# Substitutions in an antibody Fv directed at a Campylobacter winged helix-turn-helix protein

The target was a winged helix-turn-helix domain-containing protein from Campylobacter.

Target sequence (residues cited without a prefix): MLKSPIEVAKEVLERKKEALNPNKMYHIANEMGLTKELNLNGKTPWSSFAAMIYMDIKKIQIAFLK

Starting Fv (heavy chain H:, light chain L:, each numbered sequentially): VH: QVQLQESGPGLVKPSETLSLTCTVSGGSISNRNYYWGWIRQPPGKGLEWIGSIYHTGTTKYNPSLKSRVTISVDTSKNQFSLKMNSMTAADTAVYYCAREPIIAVGPGRVILLNLVDYWGQGTLVTVSS VL: QSALTQPPSVSGAPGQRVAISCTGSSAFNEEQMTAHWYQQLPRTAPKLLIYGNSIRSSGVPDRFSGSQSGTSASLVITGLQPEDEADYFCQSEDDDEDRYVFGTGTKVTVL

Backbone model:
Amino acid sequence: MLKSPIEVAKEVLERKKEALNPNKMYHIANEMGLTKELNLNGKTPWSSFAAMIYMDIKKIQIAFLK
Amino acid sequence: QVQLQESGPGLVKPSETLSLTCTVSGGSISNRNYYWGWIRQPPGKGLEWIGSIYHTGTTKYNPSLKSRVTISVDTSKNQFSLKMNSMTAADTAVYYCAREPIIAVGPGRVILLNLVDYWGQGTLVTVSS
Amino acid sequence: QSALTQPPSVSGAPGQRVAISCTGSSAFNEEQMTAHWYQQLPRTAPKLLIYGNSIRSSGVPDRFSGSQSGTSASLVITGLQPEDEADYFCQSEDDDEDRYVFGTGTKVTVL
């Protein structure tokens, strides 16, 4: 089952409990085996991961305010 | 609309301490989706990040300046401040306060975006005898 | 030690295209660079122009575009206007030093 970039970022932050930028998160997620669930097929999947987060900053911020 | 306003002396003597305050209006400094930063620009030159603070008091500093810089926050006044010790002529610059968006996922869990979405107007600080 | 290198100046006539490069040093992972761009009009504070390599900030005209390839990011201005005369700075972060790094700056002159 595919996961969104924000779902993967959340899992990384559950493990690391620190402040991380999207590029650093991608590489940690990759070491954890989570990146295969993202379905990012381009030559630079870390860049696509980061772009998805930057594209939706306000939407993502609102989603976490609850 | 959020606004950032720097205040403090425009002239500092060599070896003395610079003290600047940034007042946030049109928004709360306690908003969990923002860090608050200081950036400087020597006249006619580029930009240098000094450091940033979260409303809980967590700080990050430029390693090249860390030994003489302290950033603090006063949430009750909606302000954050910069102290820089041992000022020299090389520290003459326009000093900007800055808002830095983040994504707060949960307690202690943050996505850093490493960008500035709002700048203060800047205040010139001249270091001279 | 990290640096983001930009050409010191570029110029063009109204309506022309100019491009500004931003190249990271060895401190940046060449496939991980995320660049942001700021416009600084004369005697004003910088303003966010492009973030996340290619996303335009609110109110920025579509003649401004950004991209990233390899170790470089690029800002392109098409249809150059007199009001585009400004300094432009790229920015990224040095993951090893946990700091923001600004580019050396580019003055755009409209002829």

All structures and binding effects were computational predictions, and none was measured experimentally.

## 1. H:V105L, L:T34H and L:E93L

Predicted affinity with H:V105L, L:T34H and L:E93L showed no real departure from the parent, here the starting Fv. In CDR-H3, H:L105 lay against A9 and K10, whereas valine had met L13 and F64. L:H34 kept the contacts with N23 and Y54 and reached A50, while L:L93 replaced a hydrogen bond to N21 with packing. An L:D98–K24 salt bridge appeared, and H:R32 left L65. Gains and losses may have cancelled, and the parent was retained.

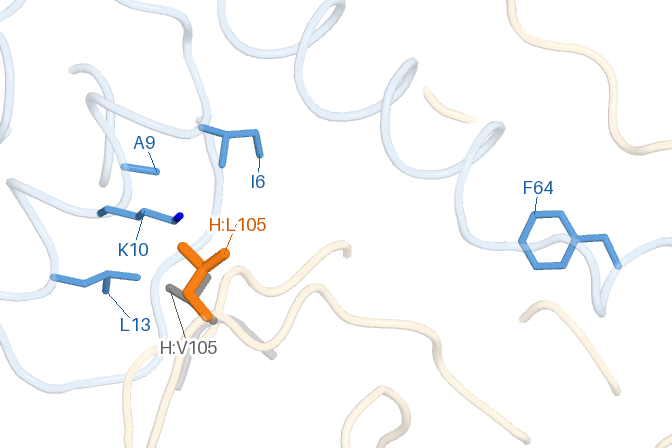
H:V105L near A9, K10, L13 and F64, with the old side chain in gray, the new one in orange and target residues in blue. Throughout, dashed lines are the polar contacts of just the one model drawn; some don't hold up in repeat predictions, and the text doesn't count them.

## 2. L:G52L

The L:G52L variant was predicted to bind far worse than the parent and was discarded. This CDR-L2 glycine had only grazed Y54. The variant could not be placed reliably on the target, so its contacts were unknown. One possibility was that there was no room for a leucine side chain beside Y54.

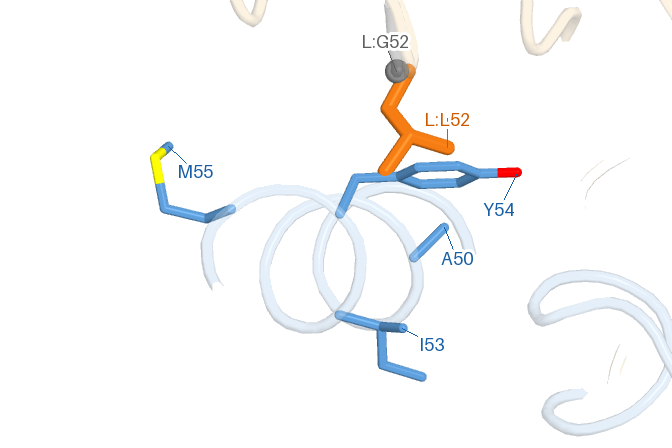
L:G52L superimposed on the parent's pose, with A50, I53, Y54 and M55.

## 3. H:I103L, H:A104F and H:V110L

When H:I103L, H:A104F and H:V110L were introduced into CDR-H3, modelled binding weakened greatly. H:L103 touched I57 in place of I60 and F64, and H:F104 found no stable partner. H:L110 preserved the packing against A19 and the backbone hydrogen bond with L20. Nearby, H:N33 and H:I102 lost Q61, and H:R32 lost L65. This suggested a loosened hold on the target's C-terminal end, although no single substitution could be blamed. None was kept.

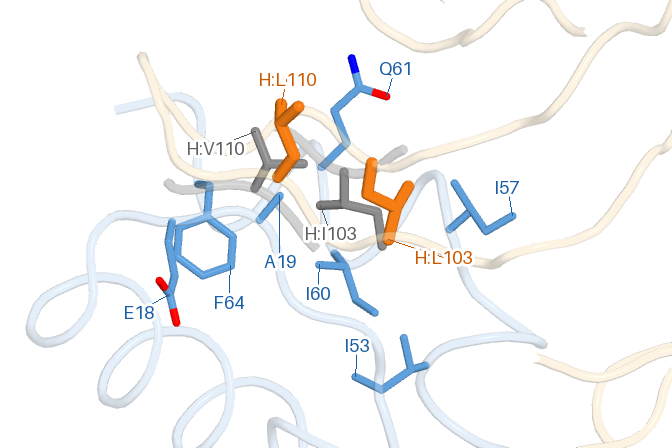
H:V110L and H:I103L with A19, I57, I60, Q61 and F64.

## 4. H:I111Q

The computed effect of H:I111Q on binding, judged against the parent, was a large reduction. The CDR-H3 isoleucine had rested on P22 and M25, whereas glutamine retained only M25. L:T34 also lost its hydrogen bond to N23, though L:E93 gained packing with N21. A polar amide was probably costly to bury against this nonpolar patch, and isoleucine was retained.

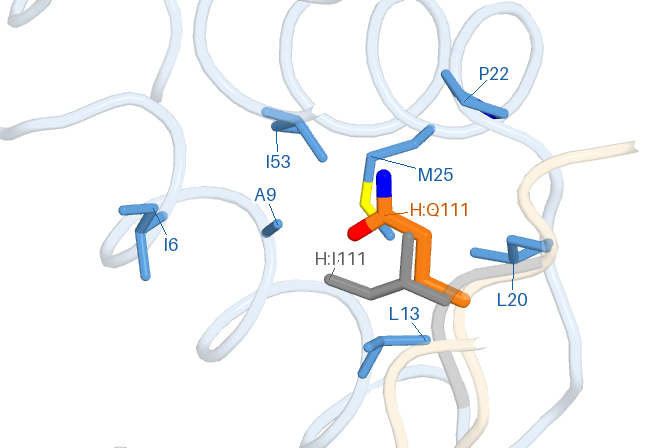
H:I111Q among L13, L20, P22, M25 and I53.

## 5. H:L112I

Predicted binding with H:L112I held at about the parent's level. In CDR-H3, isoleucine kept the backbone hydrogen bond with L20 and the packing against A19 and L20, but no longer reached N21. L:E31 also ceased to pack against W46. The site appeared to tolerate a differently branched aliphatic residue of the same size, but the substitution was not adopted.

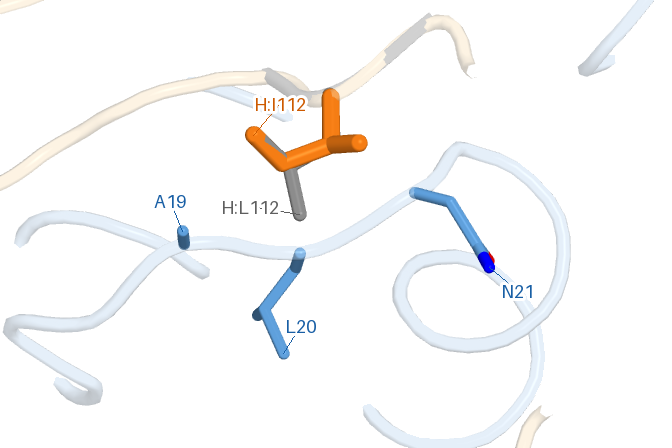
H:L112I beside A19, L20 and N21.

## 6. H:L112F

The H:L112F variant bound much worse than the parent in the predictions and was set aside. The backbone hydrogen bond with L20 survived, but the ring packed only against A19, giving up L20 and N21. H:V110 lost its own contact with A19. Together with variant 5, this suggested that the shape of the side chain mattered even when the backbone remained paired.

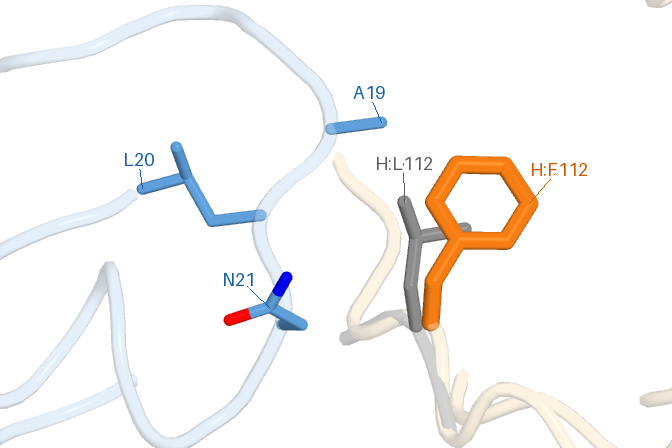
H:L112F beside A19, L20 and N21.

## 7. H:N33S, H:V105T and H:L113Y

Introducing H:N33S, H:V105T and H:L113Y sharply weakened predicted binding. In CDR-H1, the shorter H:S33 lost Q61, while H:T105 met K10 instead of the hydrophobic L13 and F64. H:Y113 kept leucine's contacts with Y54 and I57, extended to P22 and I53, and hydrogen-bonded to the I53 backbone. Its neighbor H:L112, however, stopped packing against L20 and N21. The tyrosine's wider reach apparently did not offset the losses, and the set was dropped.

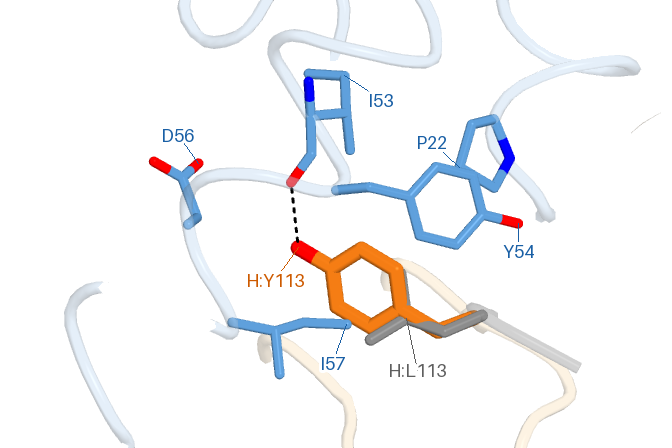
H:L113Y with P22, I53, Y54 and I57.

## 8. L:Q32S

Judged against the parent, the predicted effect of L:Q32S on binding was an improvement. The CDR-L1 glutamine had lain against N23 and H27. Serine gave up that packing but kept the backbone hydrogen bond to N23, and the backbone of the adjacent L:E31 gained a hydrogen bond to H27. Replacing glutamine may have let the loop settle more favorably against this helix. The variant became the parent.

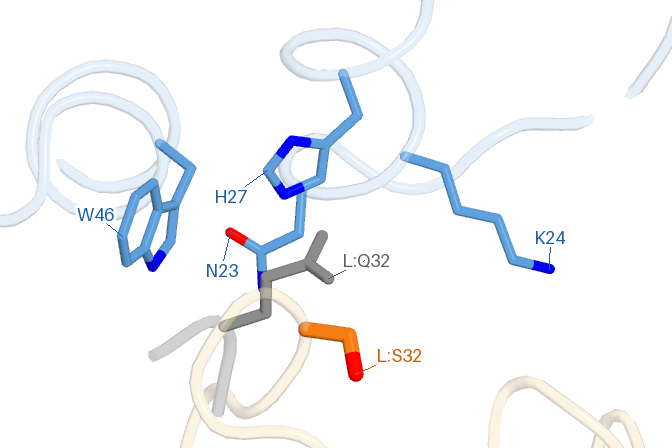
L:Q32S with N23, K24, H27 and W46.

## 9. H:V105L, H:V110I and H:L115M

Modelled binding with H:V105L, H:V110I and H:L115M improved, and all three CDR-H3 substitutions were carried forward. H:L105 retained L13 and F64 while extending to I6 and K10. H:I110 kept A19 and the backbone pairing with L20, though the loop's backbone bonds to E18 disappeared. H:M115 lay on Y54 as leucine had. Elsewhere, H:I103 exchanged F64 for I57, and H:R32 left L65.

Broader nonpolar coverage of the target's first helix was a plausible explanation. H:V105L was not tested alone, however, and had also been part of the neutral variant 1.

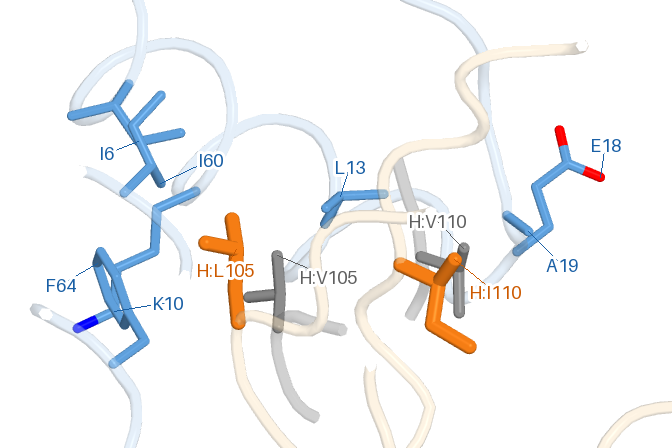
H:V105L and H:V110I with I6, K10, L13, E18, A19 and F64.

## 10. H:I103N, H:A104I and H:L105F

Predicted affinity with H:I103N, H:A104I and H:L105F showed a steep decline from the parent. H:N103 kept I57 but lost I60, H:I104 made no lasting contact, and H:F105 kept I6 and K10 but lost L13 and F64. H:R32, H:N33 and H:M115 also lost their contacts with F64, Q61 and Y54, respectively. New contacts elsewhere, including an L:D98–K24 salt bridge, did not compensate. Added polarity, added bulk or both may have spoiled the hydrophobic fit, and the parent stood.

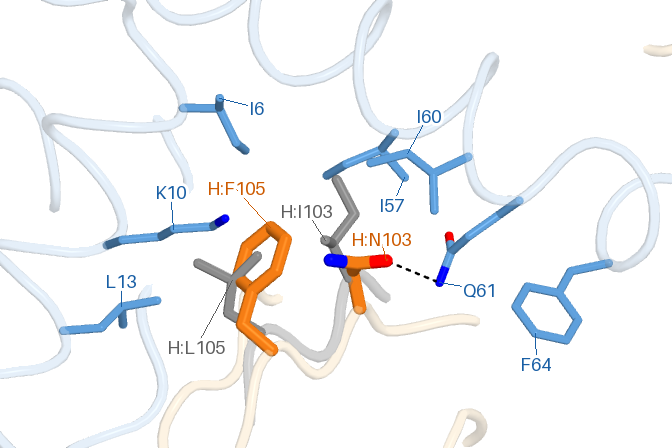
H:L105F and H:I103N with I6, K10, L13, I57, I60 and F64.

## 11. H:N114Q

The H:N114Q variant was expected to bind about as well as the parent and was not taken forward. Either amide at this CDR-H3 position hydrogen-bonded to N21, although with glutamine L:D95 lost its own bond to that residue. The extra methylene seemed to be accommodated without benefit.

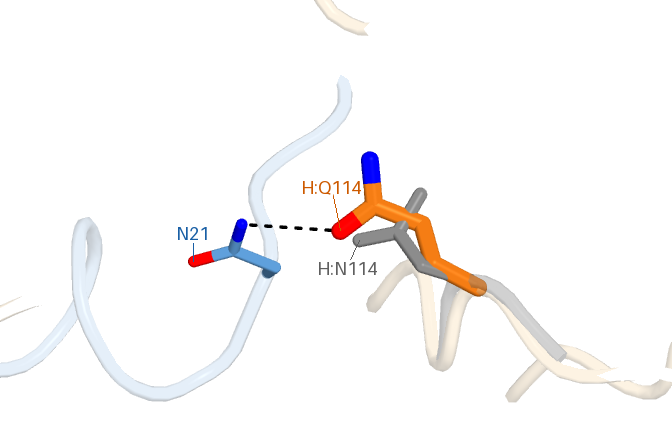
H:N114Q next to N21.

## 12. L:S32P

When L:S32P was introduced, computed binding weakened, so serine was kept. Proline preserved the backbone hydrogen bond to N23 and packed against W46, while L:E31 lost its packing on that ring and L:D98 gained a salt bridge with K24. These exchanges did not clearly explain the decline, though proline may have constrained CDR-L1 unfavorably.

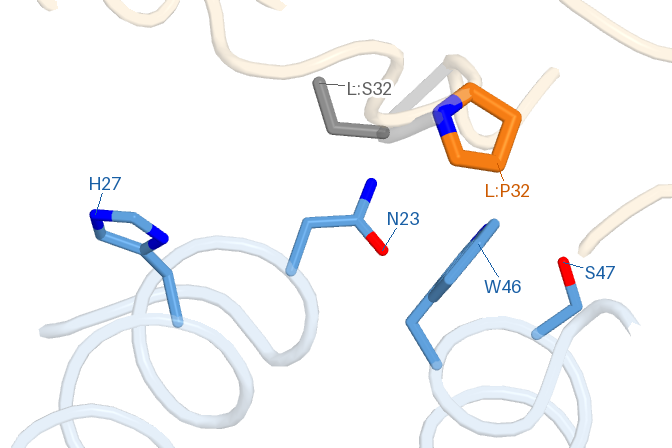
L:S32P with N23, H27, W46 and S47.

## 13. H:N33A, H:L112F and L:M33R

The modelled effect of H:N33A, H:L112F and L:M33R was a large reduction in binding relative to the parent. H:A33 lost Q61, and H:R32 lost its bond to the F64 backbone. H:F112 again failed to pack against L20 and N21. L:R33, like methionine, only brushed N23, although neighboring CDR-L1 contacts shifted around W46 and S47. Given variant 6, the phenylalanine probably contributed to the loss. The set was discarded.

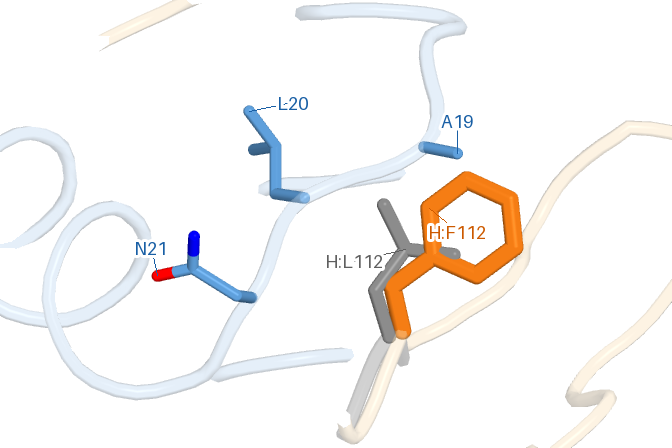
H:L112F with A19, L20 and N21.

## 14. H:R109L

Predicted binding with H:R109L improved, and this variant became the parent. The CDR-H3 arginine had touched L13 and formed a salt bridge with E14. Leucine gave up the bridge and lay across K10, L13 and E14. Lysine and glutamate have nonpolar stems, and covering these may have been worth more than an ion pair that competed with water. Removing a positive charge near K10 might also have helped.

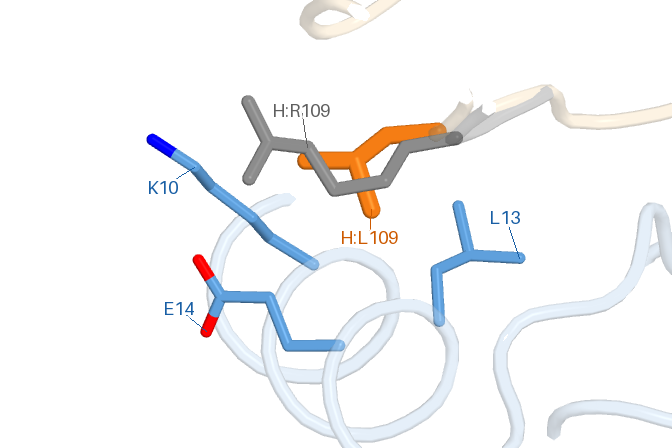
H:R109L with K10, L13 and E14.

## 15. H:I103T

Computed affinity with H:I103T showed a decline from the parent. Isoleucine had packed against I57 and I60, whereas the smaller, more polar threonine made no persistent contact. The H:R32 bond to F64 and the H:N33 and H:I102 contacts with Q61 disappeared too. This isolated substitution suggested that H:I103 helped to position its neighbors on the target, and isoleucine was retained.

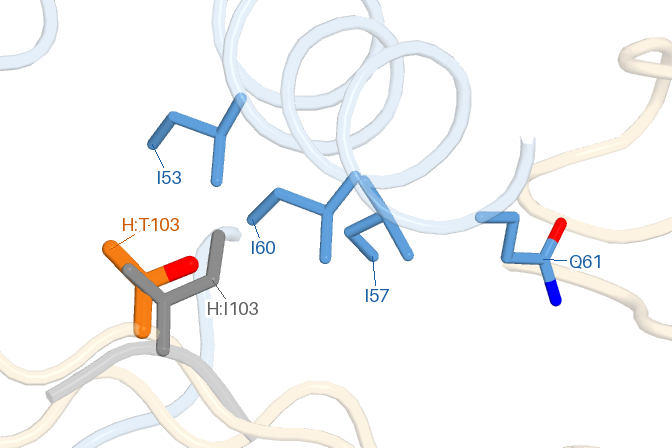
H:I103T with I53, I57, I60 and Q61.

## 16. H:R32Y, H:I103T and H:L113I

The variant combining H:R32Y, H:I103T and H:L113I was predicted to bind far worse and was dropped. H:Y32 did not replace arginine's hydrogen bond to the F64 backbone, and H:T103 reached only I57. H:I113 kept I57 but lost both the packing and the backbone hydrogen bond to Y54. H:N114 and H:M115 lost N21 and Y54, respectively. The fall exceeded that for H:I103T alone, implying a further cost from one or both of the other substitutions.

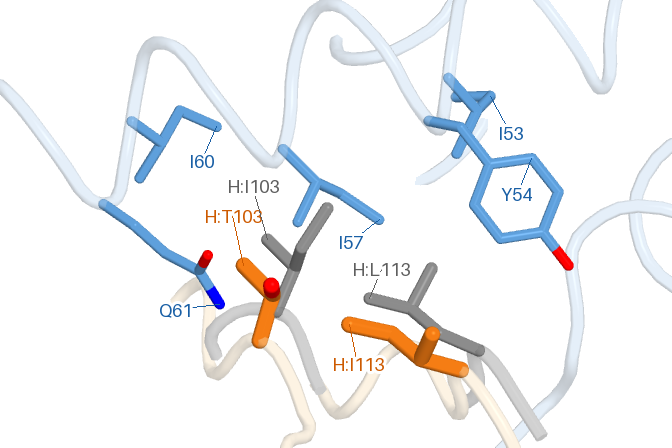
H:L113I and H:I103T with I53, Y54, I57, I60 and Q61.

## 17. H:L113F, L:E30G and L:D95V

With H:L113F, L:E30G and L:D95V introduced, predicted binding weakened, and the parent was kept. H:F113 added packing with P22 and I53 but lost the backbone hydrogen bond to Y54. L:G30 gave up only a marginal contact with W46. In CDR-L3, L:V95 rested on K24 without aspartate's hydrogen bonds to N21 and K24. H:N114 lost its bond to N21, and H:L112 its packing against L20 and N21. The latter loss echoed variant 7, hinting that a ring at H:113 disturbed its neighbor.

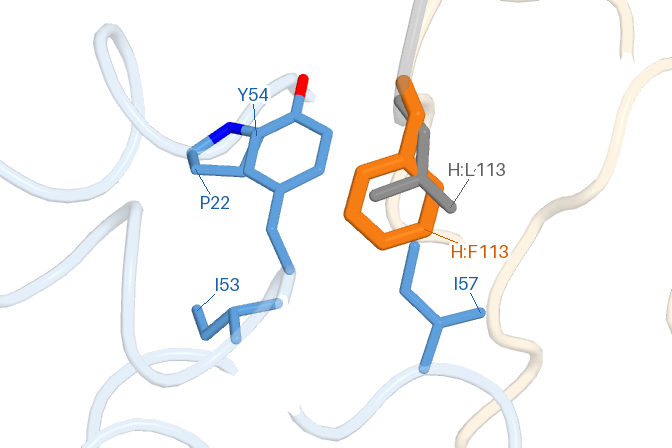
H:L113F with P22, I53, Y54 and I57.

## 18. L:S32E

The predicted effect of L:S32E on binding, judged against the parent, was neutral, and serine remained. Glutamate lost the backbone hydrogen bond to N23 but packed against N23 and W46, perhaps an even trade. Because glutamate is about as large as glutamine, small size alone was unlikely to explain serine's earlier advantage.

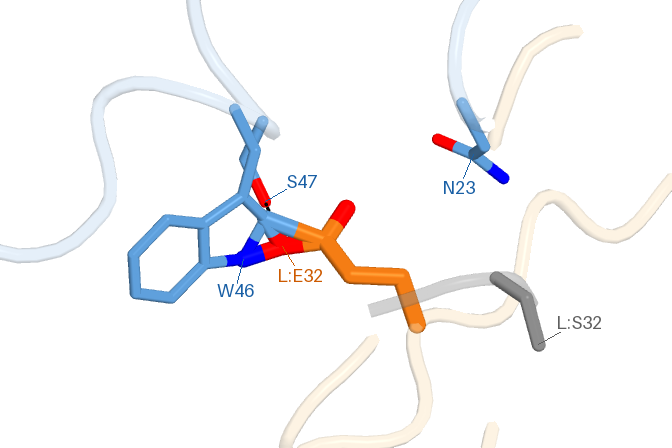
L:S32E with N23, W46 and S47.

## Best design and target preferences

The best design was variant 14, which carried L:Q32S, H:V105L, H:V110I, H:L115M and H:R109L. It was predicted to bind far better than the starting Fv, and its interface was modelled with confidence.

Final sequence: VH: QVQLQESGPGLVKPSETLSLTCTVSGGSISNRNYYWGWIRQPPGKGLEWIGSIYHTGTTKYNPSLKSRVTISVDTSKNQFSLKMNSMTAADTAVYYCAREPIIALGPGLIILLNMVDYWGQGTLVTVSS VL: QSALTQPPSVSGAPGQRVAISCTGSSAFNEESMTAHWYQQLPRTAPKLLIYGNSIRSSGVPDRFSGSQSGTSASLVITGLQPEDEADYFCQSEDDDEDRYVFGTGTKVTVL

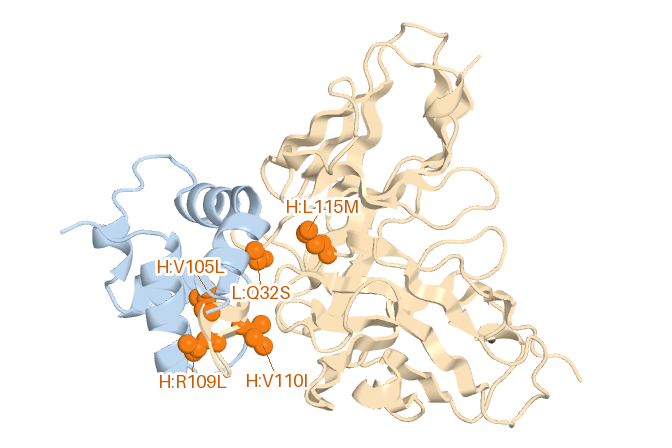
The whole final complex, with the target in pale blue, the binder in pale orange and side chains that differ from the start as orange spheres.

The predictions favored a largely aliphatic CDR-H3. Isoleucine at H:103 covered I57 and I60, and isoleucine at H:111 covered P22 and M25. Leucines at H:105 and H:109 lay along the target's first helix, although only the H:109 gain was isolated. H:I110 and H:L112 paired through their backbones with L20, and H:112 accepted either leucine or isoleucine. H:L113 and H:M115 surrounded Y54 together with L:T34, L:H36, L:Y51 and L:I55.

Around this core, the favored design kept polar partners: H:N114, L:E93 and L:D95 for N21, L:T34 and the L:S32 backbone for N23, and H:R32 and H:N33 for the F64 backbone and Q61. Serine or glutamate suited L:32, and either amide suited H:114.

The predictions disfavored polar residues at H:103 and H:111, phenylalanine at H:112, leucine in place of L:G52 and proline at L:32. Aromatic residues at H:104, H:105 and H:113 appeared only in poorer combinations, so the case against them was less direct. Overall, side chains that fitted without disturbing neighboring contacts tended to fare better than those that merely reached more of the target.